Redesigning a minibinder against a caspase family protein

The target is a caspase family protein from the Terrabacteria group, possibly a single domain: MPALENAHALIVGIANYQKINPLPATVLKDAQDIYNLLVSPNYGGYVPDNVQLLLDSQATQANLREALSSIAQKSDVDSSVVIYISSHGGQVDFGPHAGEYLLPVDADCTSGTSLAETAIAGTDFTEALRAIPARKLVVIFDCCHARGIGQPEHPGHRVLPHSQCHWLLVLP

The starting binder is: KYDIEVEYEPREEDVKFDEEERKIIKKFMEKLAKTPNILNILEQLDEVDKELSEYAKKKGKKPPYYFLIVIKSSSR

Co-folded model of the target and the binder:
């Protein structure tokens, strides 16, 4: 099978968070398995240089923002793009930072302000997706439900065991 | 058990699926809802994209712009 030179992917798996409760190690295995499927000549056929895999310590806020920007710069209207993210979600219920958040490995949930500063707001993520010119864009959120993380609530914010990640992607 | 939610949307606000496209998507969404595995979901989404693209060619249309949202959450 010829390689798909105009196919790009970002695959993110975060289990071992710096400041919040970890997710199961299967998060990392699932992300690795999707990478292996996409770059396999018999399945995805993606060129490995066009596929970014960010696991744990690699999946910082800065690296996630840069990876999304890189896909937008490298792709064109004829590209296919796959984005897979397995991580915690977060939510701030009220105030100037109210909204839903994608939680990078370095997210800090000690306050609504620290969460807003260290995470990726759903609106920012949607804007990053809109900047990708690709005609075929597939986004997969695999946000595991971690009840222990979502139960210690702070006034006005929390780490969600069940992220409403689909809301983030429906809002473009 | 897995609760899987799939959305299949045109990216542009002024582009809408016609009745036949919606039927194709609904059929595959029902099939995808029975799939227990993320890797199988990716394979099945490739199949629905092929069917939609073939329909678009027959009608002289551009293939649809879309993004799909697959959300996996664990049941208790």
């Amino acid at each position: 099978m010829p390689a798909l030179e105009n196919a790009h992917a970002l695959i993110v798996g975060i289990a071992n968070y710096q400041k919040i409760n970890p997710l199961p190690a299967t998060v990392l295995k699932d992300a690795q398995d999707i990478y292996n499927l996409l770059v396999s000549p018999n399945y995805g056929g993606y060129v490995p240089d066009n596929v970014q895999l960010l696991l744990d310590s690699q999946a910082t806020q800065a690296n996630l923002r840069e990876a999304l920007s890189s896909i937008a710069q490298k792709s064109d209207v004829d590209s296919s793009v796959v984005i897979y993210i397995s991580s915690h979600g977060g939510q701030v219920d009220f105030g100037p930072h109210a909204g839903e958040y994608l939680l990078p490995v370095d997210a800090d949930c000690t306050s609504g302000t620290s969460l807003a500063e260290t995470a990726i707001a759903g609106t920012d993520f949607t804007e990053a997706l809109r900047a990708i010119p690709a005609r075929k864009l597939v986004v997969i959120f695999d946000c595991c439900h971690a009840r222990g993380i979502g139960q210690p609530e702070h006034p006005g914010h929390r780490v969600l065991p069940h992220s409403q990640c689909h809301w983030l992607l429906v809002l473009p | 058990k897995y609760d899987i939610e799939v959305e299949y949307e045109p990216r542009e606000e002024d582009v809408k699926f016609d009745e036949e496209e919606r039927k194709i998507i609904k059929k595959f969404m029902e099939k995808l809802a029975k799939t227990p595995n993320i890797l199988n979901i990716l394979e099945q989404l490739d199949e629905v994209d092929k069917e939609l693209s073939e329909y678009a060619k027959k009608k002289g249309k551009k293939p649809p712009y879309y993004f799909l949202i697959v959300i996996k959450s664990s049941s208790r």

All structures and outcomes here are computed, and none is measured in an experiment.

Should E to R at binder position 13 count as a predicted gain in binding? Yes, it gains. The old loop glutamate only grazes target R130, and the arginine finds no lasting partner, so contacts leave the gain unexplained. This mutant becomes the incumbent, the design on which further swaps build.

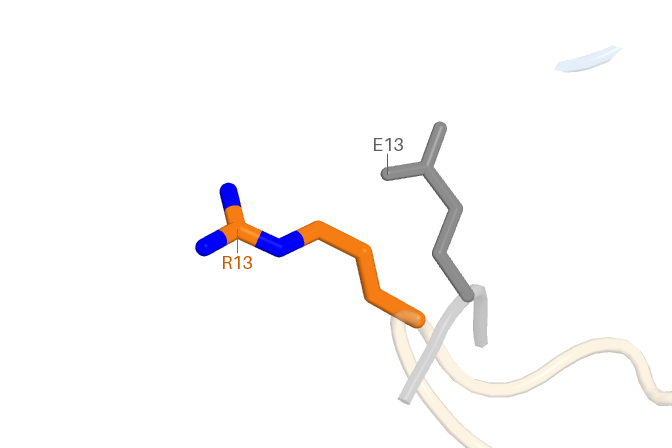
E to R at position 13, old side chain gray and new orange, with no target residue (blue in close-ups) near enough to draw. Throughout, dashed lines are the polar contacts of just the one model drawn; the discussion ignores those that don't recur across predictions.

Which way does predicted binding move with L to A at position 39? Neither way, so the incumbent stays. In the binder's second helix, leucine rests against target L37 and Y43, while alanine hardly reaches L37. New hydrogen bonds elsewhere, to target R130 and R147, may offset that loss.

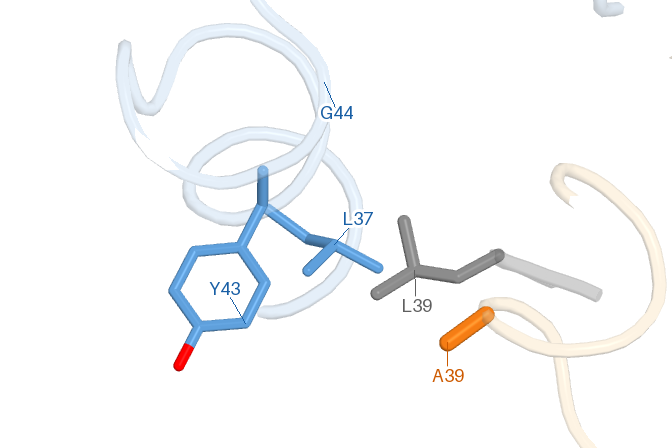
L to A at position 39, with target L37, Y43 and G44.

With E to L at position 7, would the modelled binder hold on more firmly? Yes, and the swap is kept. Neither residue, in the binder's first strand, makes a consistent target contact. Binder F67 newly meets target L129, so the benefit may be indirect.

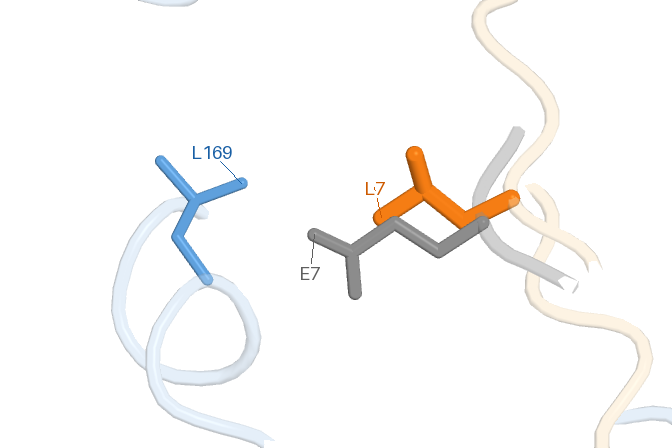
E to L at position 7, with target L169.

After S to M at position 53, does predicted binding go down? No, it goes up, and this mutant takes over. Serine in the second helix scarcely reaches target R135, whereas methionine lies against it, plausibly because a long nonpolar chain suits arginine's carbon stem. Elsewhere, binder Y65 gains a hydrogen bond to target P133's backbone, while binder K72 loses a salt bridge to target D142.

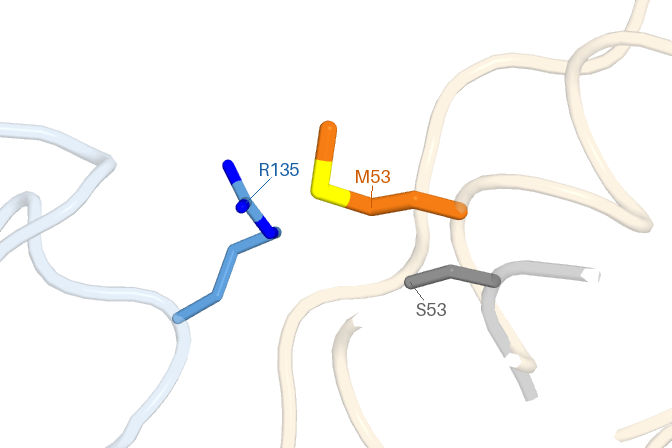
S to M at position 53, with target R135.

Is I to V at position 69 a predicted gain? No, it is a loss, and isoleucine stays. Both residues, in the binder's second strand, contact target F141 and L169. Valine is one carbon smaller and may fill this greasy space less well, though the unchanged partners cannot confirm it.

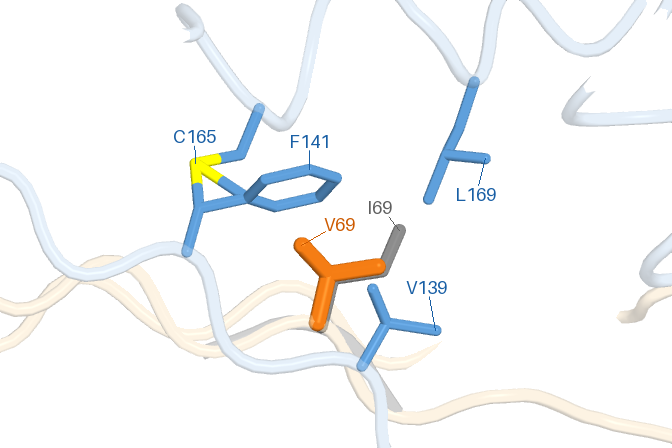
I to V at position 69, with target V139, F141, C165 and L169.

In which direction does F to Y at position 67 send computed binding? Downward, so the swap is dropped. This second-strand phenylalanine nestles among target L129, L137 and L171, and tyrosine loses L129. Its polar hydroxyl probably fits poorly among leucines.

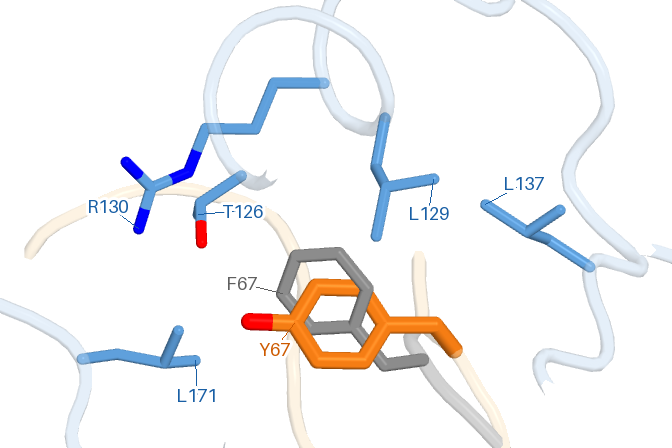
F to Y at position 67, with target L129, L137 and L171.

Would V to E at position 70 give a firmer predicted hold? No, a far weaker one, and the incumbent stands. The binder strand keeps its backbone hydrogen bonds to target V139 and F141, but binder I69 loses contact with F141. The likely cost is placing a charge beside a hydrophobic target strand.

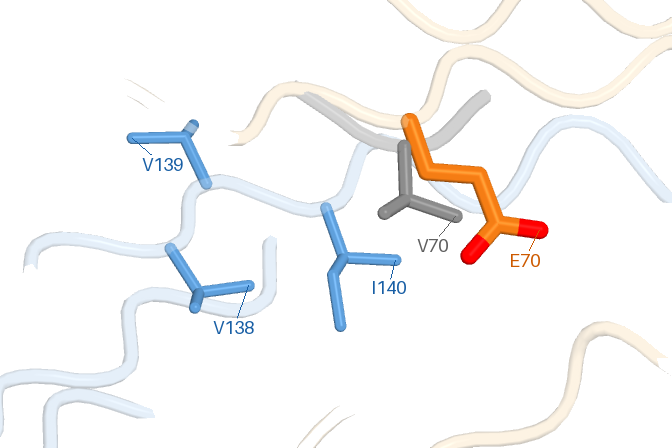
V to E at position 70, with target V138, V139 and I140.

Does expected binding fall after L to F at position 68? Yes, it falls, so leucine remains. Both strand residues pair with the backbone of target L137 and V139 and touch V138. These contacts do not explain the loss, although the rigid ring may be too bulky.

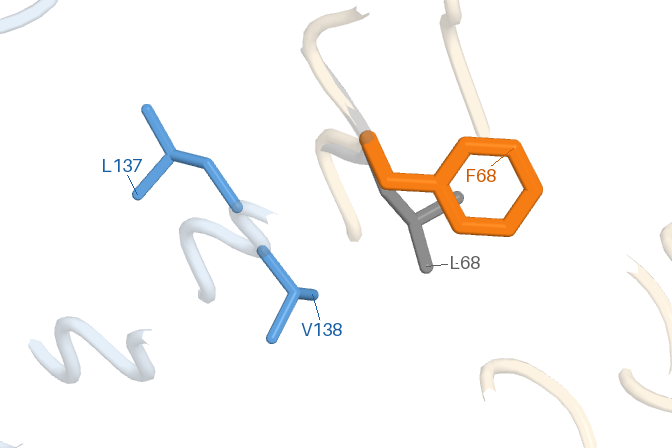
L to F at position 68, with target L137 and V138.

Should Y to Q at position 66 be considered a predicted gain? No, it loses heavily and is discarded. At the start of the second strand, tyrosine leans on target R135 and K136 and hydrogen-bonds to R135's backbone. Glutamine still touches R135 but bonds to the backbone of target I132 and A134 instead. The binder shifts and its R11 loses hydrogen bonds to the target, suggesting that the new bonds favor a poorer arrangement.

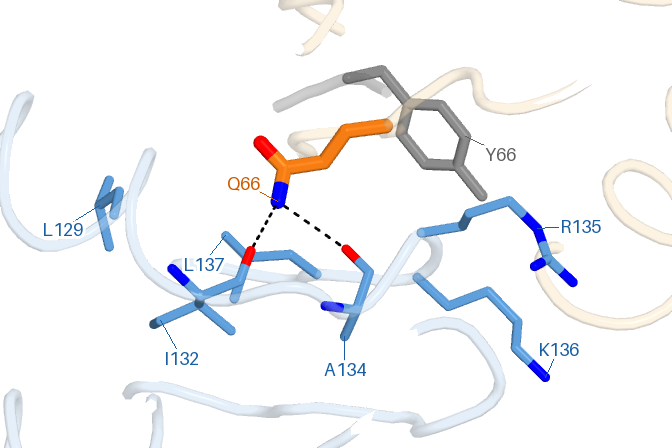
Y to Q at position 66, with target I132, A134, R135 and K136.

Where does V to M at position 70 take modelled binding? Downward, and valine stays. Backbone pairing with target V139 and F141 again survives, while binder Y65 loses its bond to target P133. Since uncharged methionine also loses, this site seems to prefer valine's compact, branched shape, which suits strands.

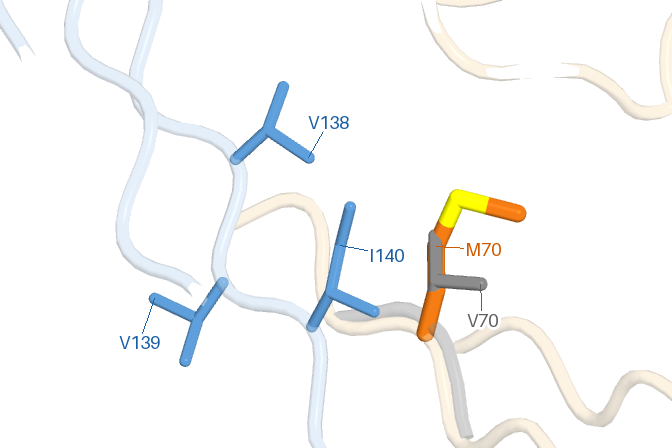
V to M at position 70, with target V138, V139 and I140.

Would the binder be expected to grip more firmly with F to I at position 67? No, less firmly, leaving the incumbent in place. Isoleucine keeps target L137 and adds V139 but gives up L129 and L171. Hydrophobic character alone apparently cannot replace the ring's reach.

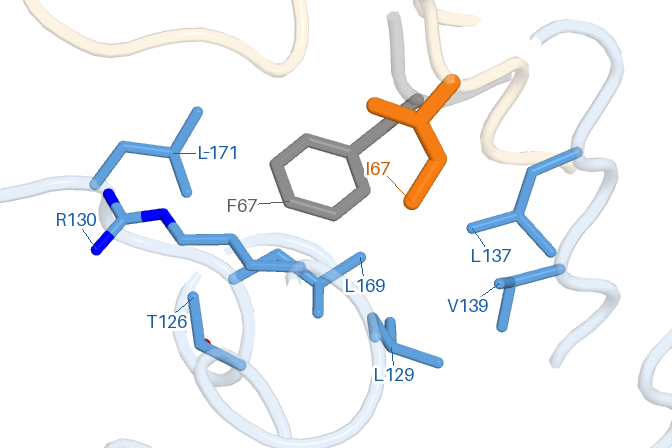
F to I at position 67, with target L129, L137, V139 and L171.

After R to Q at position 76, does computed binding drop? Yes, and the swap is set aside. The binder's terminal arginine has no stable partner, and glutamine only brushes target R147. Binder S74 loses its backbone hydrogen bond to R147, which may account for the decline.

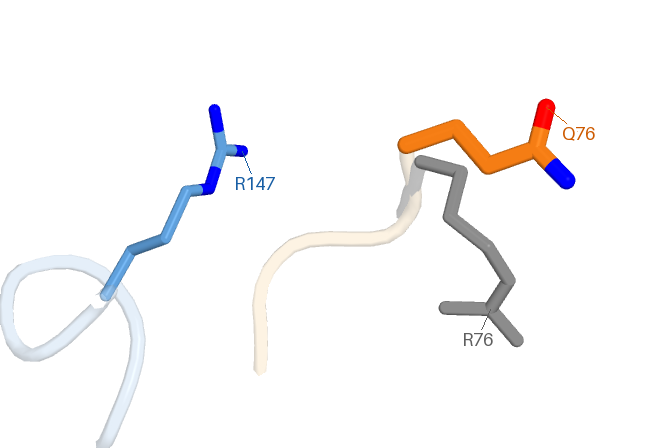
R to Q at position 76, with target R147.

Does F to Q at position 67 qualify as a predicted gain? No, it is a large loss, so phenylalanine remains. Glutamine retains target L137 but loses L129 and L171. It probably combines the drawbacks of the earlier swaps here: polarity and insufficient reach.

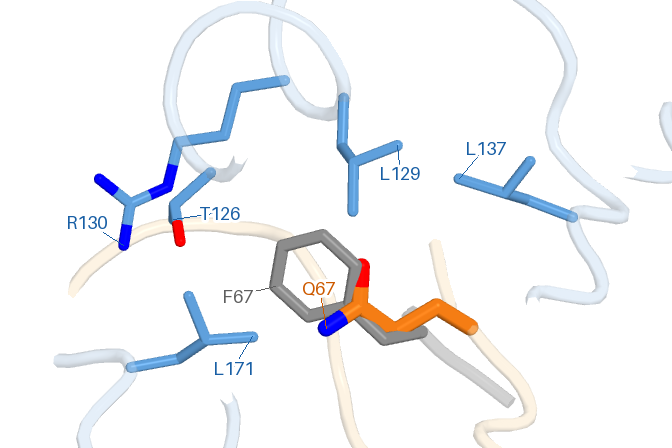
F to Q at position 67, with target L129, L137 and L171.

Which way does predicted binding go with Y to P at position 66 together with S to F at position 74? Sharply upward, and both swaps enter the incumbent. Proline gives up tyrosine's hydrogen bond and packing, only skimming target R135 and L137. At the strand's other end, serine's contact with target C144 and backbone bond to R147 give way to faint phenylalanine contacts with C143, C144 and R147.

These lighter contacts do not explain the gain, but neighbors may settle better. Binder Y65 now bonds to the backbone of target R130 and I132 instead of P133, and binder R11 to that of target L129 instead of R135. Neither swap can be credited alone.

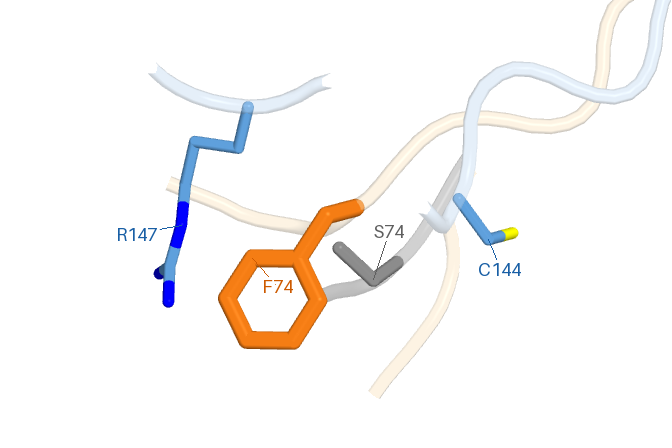
S to F at position 74, with target C144 and R147.

Would I to V at position 71 tighten the modelled hold? No, it is about as firm as before, and isoleucine stays. Valine keeps target F141 and trades H166 for C165, so this strand position seems to tolerate a smaller branched residue.

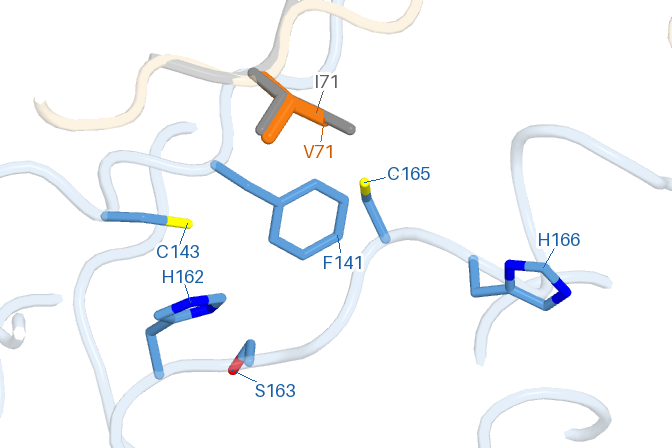
I to V at position 71, with target F141, C165 and H166.

Does predicted binding decline with K to H at position 72? No, it stays level, and the incumbent is unchanged. Histidine loses lysine's contact with target C144 but preserves backbone pairing with F141 and C143, which may matter more here than the side chain.

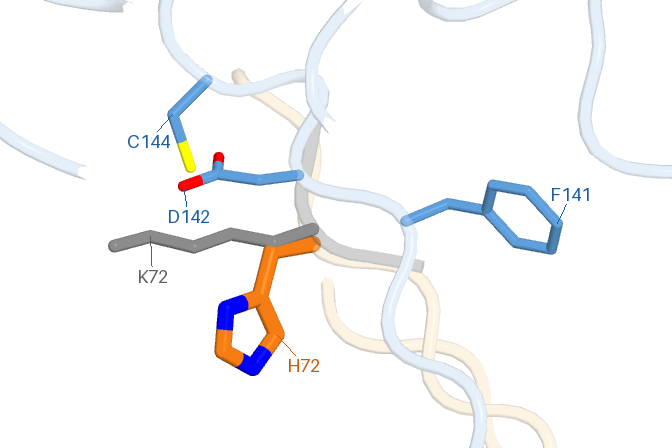
K to H at position 72, with target F141, D142 and C144.

Is S to V at position 73 a computed gain in binding? No, it loses and is not kept. This strand serine lightly touches target C143, C144 and S163, whereas valine has no regular partner, and binder I69 loses target V139. A small polar residue may suit these target loops better, though such faint contacts are thin evidence.

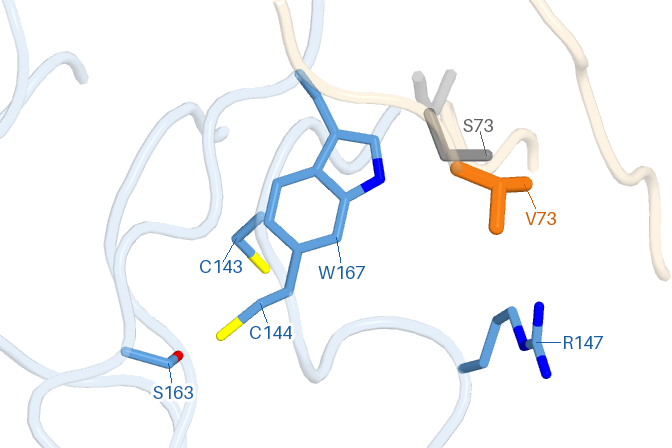
S to V at position 73, with target C143, C144 and S163.

The best design overall carries E to L at position 7, E to R at position 13, S to M at position 53, Y to P at position 66 and S to F at position 74. It is predicted to bind far better than the start, with a confidently modelled interface.

Its sequence is: KYDIEVLYEPRERDVKFDEEERKIIKKFMEKLAKTPNILNILEQLDEVDKELMEYAKKKGKKPPYPFLIVIKSFSR

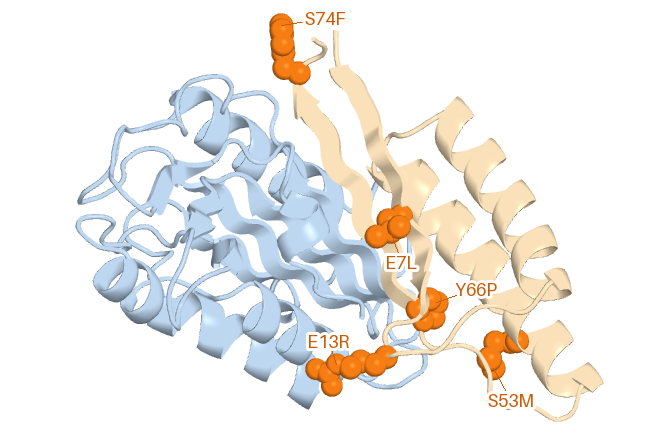
The final complex, target pale blue and binder pale orange, with side chains changed from the start as orange spheres.

For this target, the predictions favor a binder strand whose positions 68, 70 and 72 pair with the target backbone from L137 to C143. Its hydrophobic side chains need the appropriate shape: phenylalanine at 67 to span target L129, L137 and L171, then leucine at 68, isoleucine at 69 and valine at 70. Position 71 also accepts valine, and 72 histidine.

Around that strand, the favored design lays helix residues I38, L39, L42 and L45 against a largely nonpolar target surface. Binder D46 and D49 form salt bridges with target K136 and R135 respectively, and binder M53 lies along R135. Binder R11 and Y65 hydrogen-bond to the target backbone around I132, while binder R13 pairs with target E127 in the final model. Leucine at 7, and proline at 66 together with phenylalanine at 74, are favored for less clear reasons.

The predictions argue most strongly against glutamate at 70 and glutamine at 66 or 67. They also disfavor tyrosine or isoleucine at 67, extra bulk at 68 or 70, valine at 69 or 73, and glutamine at 76.